The binder covers a surface of a bacterial DUF3052 domain-containing protein made up mainly of one helix and the loops beside it. Valine, leucine, threonine and tyrosine side chains lie there among several aspartates and glutamates. The binder, an 83-residue miniprotein, meets this surface with two helices.

Target sequence: MNSAHSPAATVERLGINKDQLILEVGFDTTDCDQALRDAITSKSGAPFLDATAQEVVDVVILWWREDDGDLVDELVDALTYLTEDGPIWLFTPKMGRSGYVEASDIQDAAPTAGMSVTTSFSVGADWSATRFVARHAGSNKKKSK

Starting binder sequence: QEEEDESIERIAKAIKKLRRLLFEAYEEYEEAKEEADDDDDDDDDKEFSEEKIEIYSRILERFEERLEFFEEFLERRRRRSQQ

Predicted complex (target, then binder):
């Protein structure tokens, strides 16, 4: 509660807004941050969707550990659910924790999945958050000349 | 009714995004195939090209599968709303 990165402050950094549809993948009560999860749904005003939902979502939250499979495949799957501008927030264990994912592996997966990494930061004591967006997402910044 | 129209529009935009991503992945796939067939390739270039073929083949399959799902879903929603 007295941490510089309270759940509410983290939710603001994630850019979660009211009425957003949010897909969550990989949550586990044994290692994930339930307080953050509760803060996110409190801000959005709705429970998370899971992978069985047949919806286009605004945000994907993905709790990922090194042993969870192929990161590129999982990012591509997540991307197929997203609106044109929506981010994936990848949560990976920090160095020294079981399931730690090297930053270089995260960086290398993005372009192959058709995405760019835009930011990363620490979430509590145990997780790092990394933001992915589709390259050309919802912008007239692309120049065709 | 208003929520359904917004949902249809969101799905249509997602389809547009998937079509762009599919086209870009297909270009990468075809380029990798051309490089793998080049007689001038050395062993490292050939191995890299073959790895790209495998990766983009999986990506294409996932995009095509999801695109088919959303296109079919959108068509069913539009037909029911017009009857």
């Amino acid at each position: 509660m007295n941490s510089a990165h309270s759940p509410a402050a983290t939710v603001e950094r994630l850019g979660i807004n009211k009425d957003q549809l949010i897909l969550e993948v990989g949550f586990d009560t044994t290692d994930c941050d339930q307080a953050l999860r509760d803060a996110i749904t409190s801000k959005s005003g709705a429970p998370f969707l899971d992978a069985t939902a047949q919806e286009v979502v605004d945000v994907v939250i993905l709790w990922w550990r090194e042993d969870d499979g192929d990161l590129v495949d999982e990012l591509v799957d997540a991307l197929t659910y997203l609106t044109e501008d929506g981010p994936i927030w990848l949560f990976t264990p920090k160095m020294g924790r079981s399931g730690y994912v090297e930053a270089s592996d995260i960086q290398d997966a993005a372009p192959t999945a058709g995405m760019s990494v835009t930011t990363s930061f620490s979430v509590g004591a145990d997780w790092s958050a990394t933001r992915f967006v589709a390259r050309h997402a919802g912008s007239n910044k692309k120049k065709s000349k | 009714q208003e929520e359904e129209d917004e949902s249809i529009e969101r799905i249509a935009k997602a389809i547009k995004k998937l079509r762009r991503l599919l086209f870009e992945a297909y270009e990468e796939y075809e380029e990798a195939k051309e490089e793998a067939d080049d007689d001038d390739d050395d062993d490292d270039d050939k191995e890299f090209s073959e790895e790209k073929i495998e990766i983009y083949s999986r990506i294409l399959e996932r995009f095509e599968e999801r695109l088919e799902f959303f296109e079919e879903f959108l068509e069913r929603r539009r037909r029911r709303s017009q009857q």

All structures and effects described here are computed predictions, and none was measured in a laboratory. Each mutant is made from the working design, the best binder so far, and compared with it. Mutations are carried forward only where stated.

## Mutant 1: R58Y

With R58Y, the modelled interface deteriorates. R58, on binder helix 2, forms salt bridges with target D70 and D73, whereas tyrosine only rests against D73. Binder R62 also loses contact with target D73 and V76. This acidic pair appears to favor a positive partner.

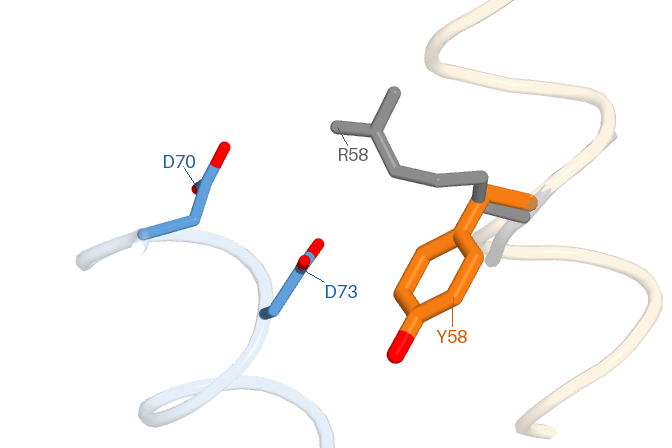
R58Y beside target D70 and D73, with the old side chain gray, the new one orange and target residues blue. Throughout, dashed lines are the polar contacts of just the one model drawn; the description keeps to bonds found in a majority of the models.

## Mutant 2: R66V

R66V also makes the modelled interface deteriorate. The helix 2 arginine lies against target T80 and Y81 and hydrogen-bonds to both. Valine, short and nonpolar, retains only the packing against T80, which probably explains the loss. Binder R62 again parts from target D73.

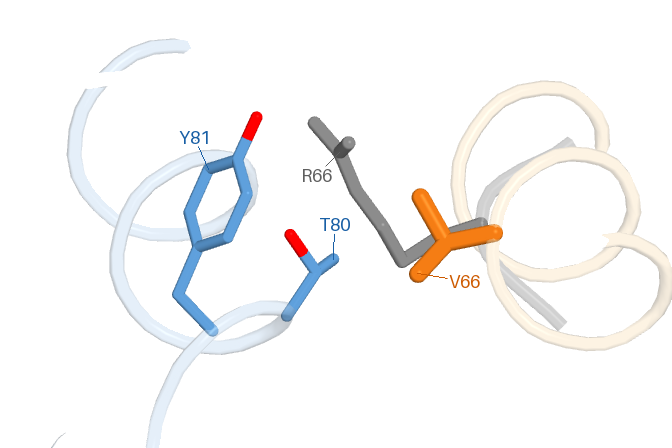
R66V with target T80 and Y81.

## Mutant 3: R10N + R58H

The modelled interface deteriorates sharply with R10N + R58H, and the binder can no longer be placed reliably. In the working design, R10 on helix 1 hydrogen-bonds to the backbone of target V56 and pairs with target D58. Removing salt-bridging arginines from both helices may be too costly, although their shares cannot be separated.

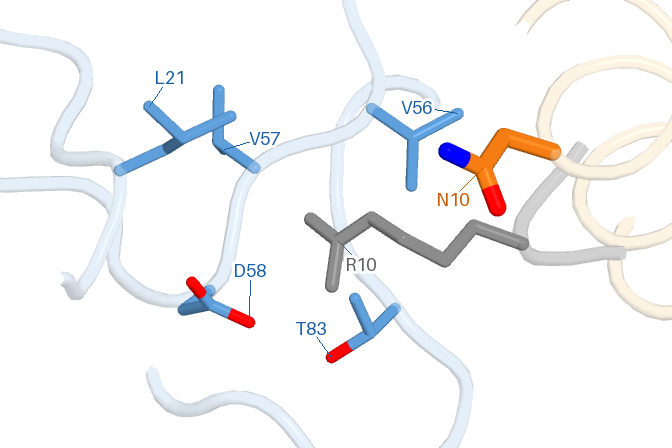
R10N near target V56, V57 and D58.

## Mutant 4: R10L + I11F

Under R10L + I11F, the modelled interface deteriorates. Binder F11 gains packing against target E55 and V56, but L10 only grazes V56, without arginine's hydrogen bond or salt bridge. Binder R62 also leaves target D73. The added nonpolar contact apparently fails to offset the polar losses.

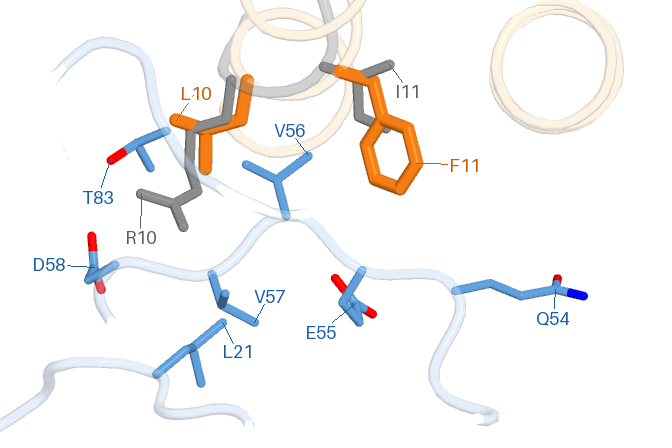
R10L + I11F near target E55, V56 and D58.

## Mutant 5: A14Q

A14Q improves the modelled interface and enters the working design. On helix 1, glutamine keeps alanine's contact with target V56 and adds hydrogen bonds to the backbone of target T80 and L82, a likely source of the gain. Binder R20 also acquires a salt bridge with target E84. The bridge from binder R62 to target D73 disappears here too, so its loss alone is unlikely to explain the earlier setbacks.

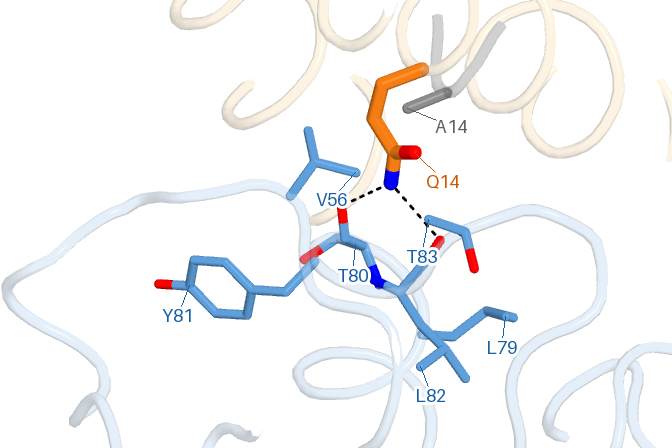
A14Q among target V56, T80 and L82.

## Mutant 6: R62K + F69R

R62K + F69R leaves the modelled interface essentially unchanged. Lysine conserves the charge, the salt bridge to target D77 and the contact with V76, and also meets D73. Binder R69 only brushes target Q54, against which F69 rests, and binder R66 loses a bridge to target D77. These changes seem either minor or mutually offsetting.

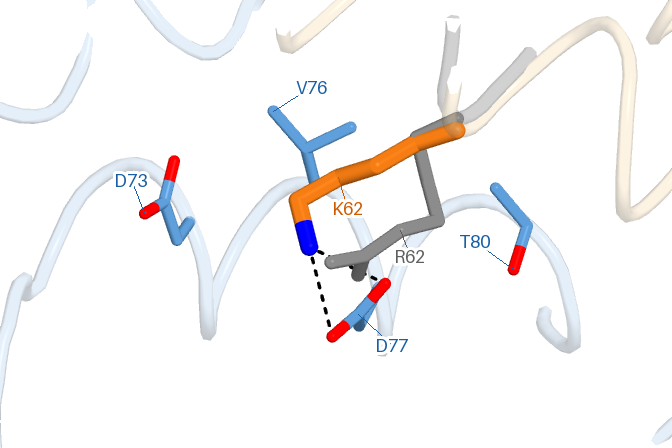
R62K with target D73, V76, D77 and T80.

## Mutant 7: K17Y + R20F

The modelled interface holds steady with K17Y + R20F. On helix 1, position 17 trades hydrogen bonds to the backbone of target L79 and L82 for packing against E84. Position 20 loses its bridge to target E84 and its contact with A137. Neither basic residue appears essential.

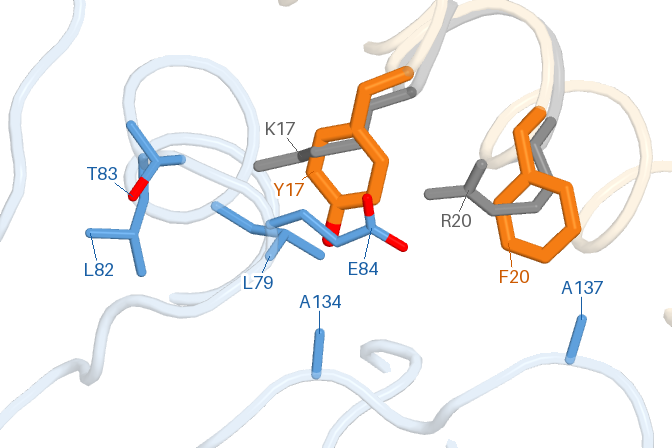
K17Y + R20F near target L79, L82, E84 and A137.

## Mutant 8: K52Q + F73V

With K52Q + F73V, the modelled interface improves, and both helix 2 mutations are kept. V73 settles against target Q54, whereas F73 has no lasting contact. Binder R77 gains a hydrogen bond to the backbone of that glutamine, and binder R62 touches target D73 again. The smaller side chain may let the helix approach the loop, but K52Q, though without a steady contact before or after, could also contribute.

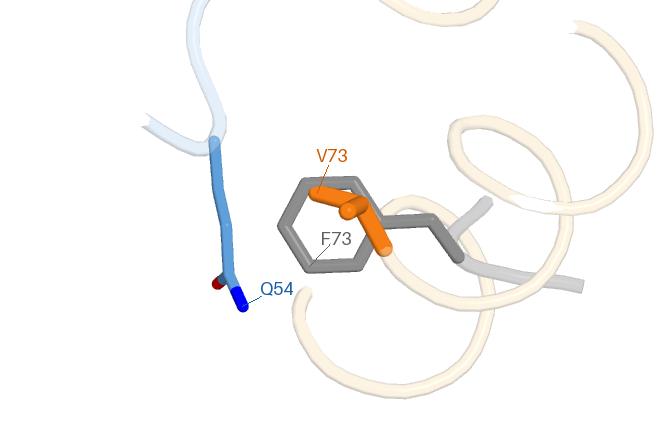
F73V beside target Q54.

## Mutant 9: E61Q

E61Q has no appreciable effect on the modelled interface. Neither side chain at this helix 2 position engages the target consistently, which fits the indifference to its charge.

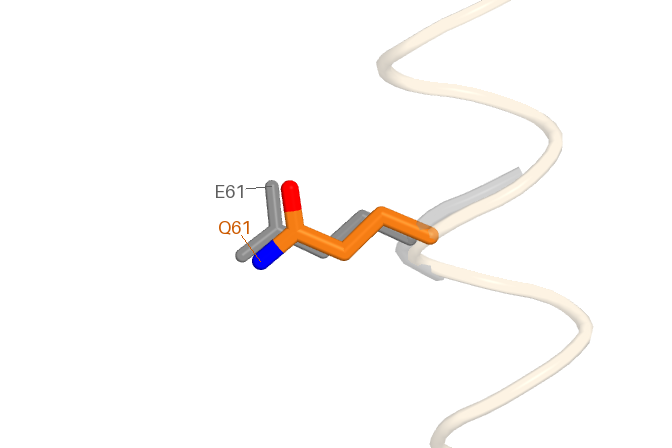
E61Q, with no target residue near enough to be drawn.

## Mutant 10: E24A + F69W

After E24A + F69W, the modelled interface is about the same. Binder position 24 has no stable partner in either form. The larger ring of W69 keeps the contact with target Q54 and extends to Y81, without evident benefit.

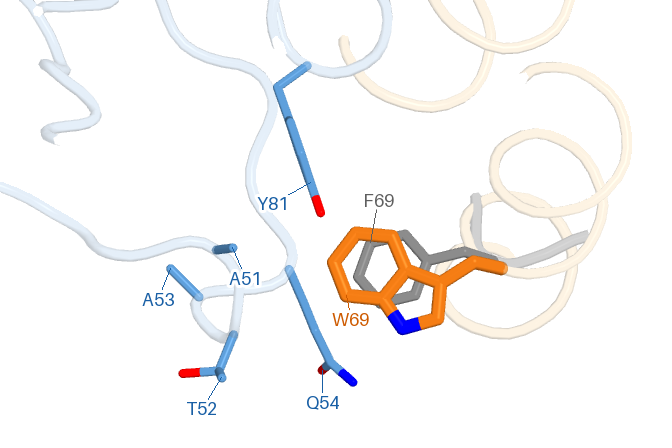
F69W near target A53, Q54 and Y81.

## Mutant 11: I59M

The modelled interface stays level under I59M. Both side chains lie against target V76, suggesting that this helix 2 site accepts either a branched or a flexible hydrophobic residue.

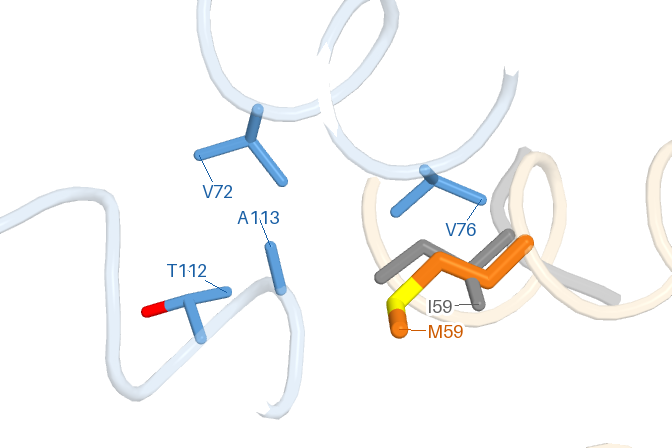
I59M with target V72, V76 and T112.

## Mutant 12: Q14E + R66E + R76Y

Q14E + R66E + R76Y makes the modelled interface deteriorate severely, leaving no dependable binding arrangement. All three original residues hydrogen-bond to the target: Q14 to the T80 and L82 backbone, R66 to T80 and Y81, and R76 to Q54. Charged glutamate cannot donate hydrogen bonds, and E66 could repel target D77, with which R66 pairs. These are plausible causes, but none is isolated.

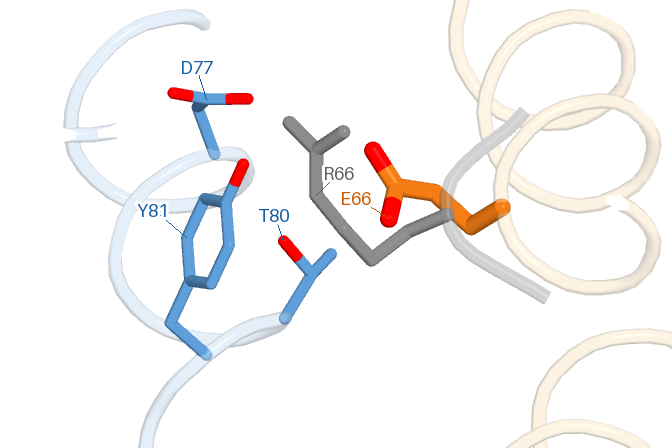
R66E laid onto the earlier design's pose, with target D77, T80 and Y81.

## Mutant 13: R10L + F63D + F69R

With R10L + F63D + F69R, the modelled interface deteriorates greatly, and the binder's position becomes uncertain. F63, on helix 2, covers target V76 and T80, where aspartate would put a charge against largely nonpolar groups. R10L also removes the partner of target D58. Both are likelier causes than F69R, which is tolerated in mutant 6.

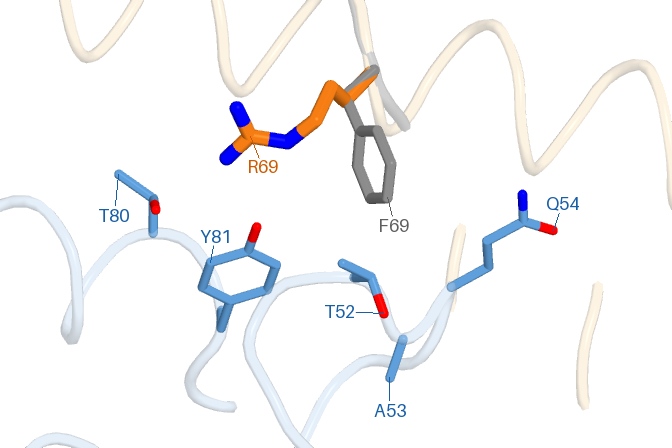
F69R laid onto the earlier design's pose, near target Q54, T80 and Y81.

## Mutant 14: Y56Q

Y56Q makes little difference to the modelled interface. The helix 2 tyrosine only skims target T112, so little seems to be lost when glutamine gives up that contact.

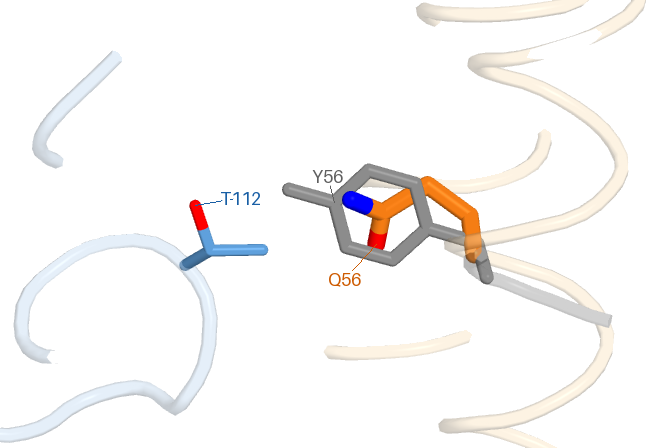
Y56Q beside target T112.

## Mutant 15: I11E + E24K + F63K

I11E + E24K + F63K causes a large deterioration of the modelled interface, and no trustworthy placement emerges. In the working design, I11 has only marginal contact with target V56, and E24 has no steady partner. Suspicion therefore falls on F63K: as in mutant 13, a charge replaces the ring over target V76 and T80, though again in company with other mutations.

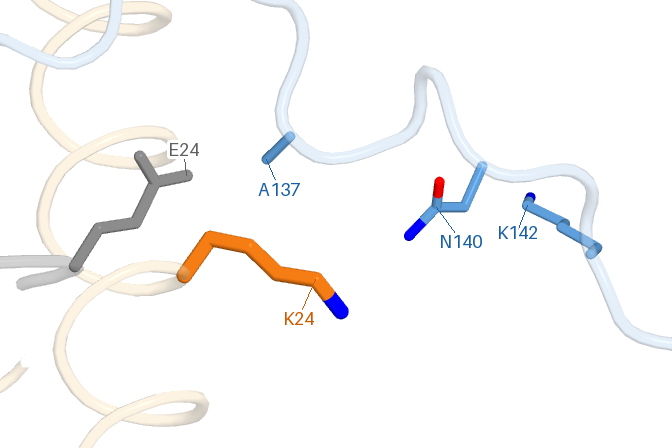
E24K near target A137, N140 and K142.

## Mutant 16: K17L + L21Y + R62I

The modelled interface improves with K17L + L21Y + R62I, which becomes the working design. L17 gives up lysine's hydrogen bonds to the target backbone and leans on target E84, while binder Y21 keeps leucine's contact with target L79. I62 still covers target D73, V76 and D77 but lacks the salt bridge to D77. Binder R10 and I59 gain packing against target V56 and V72, respectively. Closer packing may outweigh the lost polar bonds, but no single mutation can be credited.

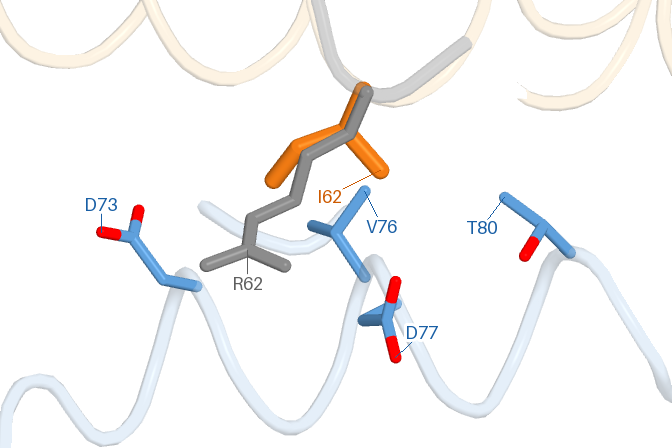
R62I with target D73, V76, D77 and T80.

## Mutant 17: R10Y + F63V + F70I

Under R10Y + F63V + F70I, the modelled interface deteriorates. Y10 loses the bonds to target V56 and D58, and V63 scarcely reaches target V76 and T80. F70 lies across target E55, V56 and Y81, whereas I70 only grazes Q54. Binder R66 gains a hydrogen bond to the backbone of target A53 but loses its bonds to D77, T80 and Y81. Thinner packing and lost polar contacts probably both contribute.

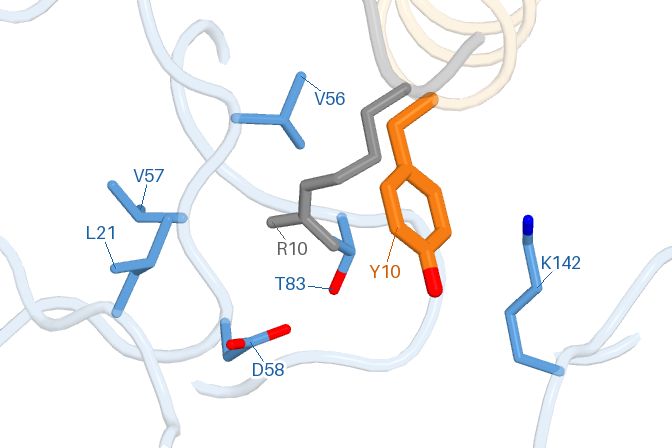
R10Y near target V56, D58 and T83.

## The best design and what the target favors

Mutant 16 is the best design overall, carrying A14Q + K17L + L21Y + K52Q + R62I + F73V. Its modelled interface is greatly improved over the start and is predicted with confidence.

Final binder sequence: QEEEDESIERIAKQIKLLRRYLFEAYEEYEEAKEEADDDDDDDDDKEFSEEQIEIYSRILEIFEERLEFFEEVLERRRRRSQQ

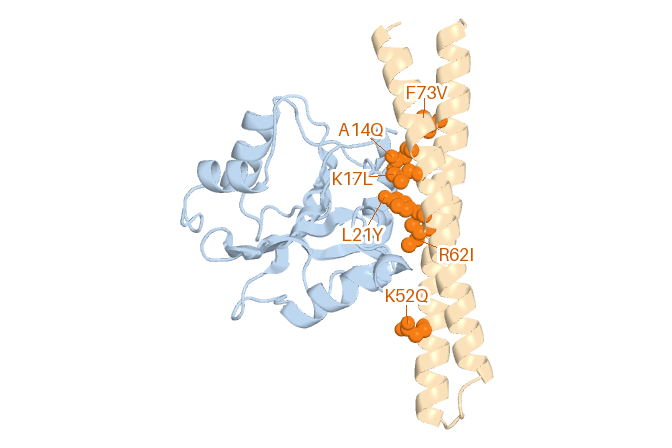
The final complex, with the target pale blue, the binder pale orange and side chains that differ from the start as orange spheres.

The predictions favor a hydrophobic center flanked by positive charge. In the center, binder F63 covers target V76 and T80, binder F70 covers target V56 and Y81, and isoleucine or methionine serves at 59. Arginine is favored at 10 for target D58 and the V56 backbone, at 58 for target D70 and D73, and at 66 for target D77, T80 and Y81. Glutamine at 14, reaching the backbone of target T80 and L82, gives the only gain traced to a single mutation.

Binder L17, Y21 and I62 are favored as a group, as are Q52 and V73, while positions 20, 24, 56, 61 and 69 tolerate at least some substitution. The predictions argue against replacing the arginines at 10, 58 and 66. On the less direct evidence of combined mutations, they also disfavor acidic residues at 14 or 66, either charge at 63, and smaller side chains in place of F63 and F70.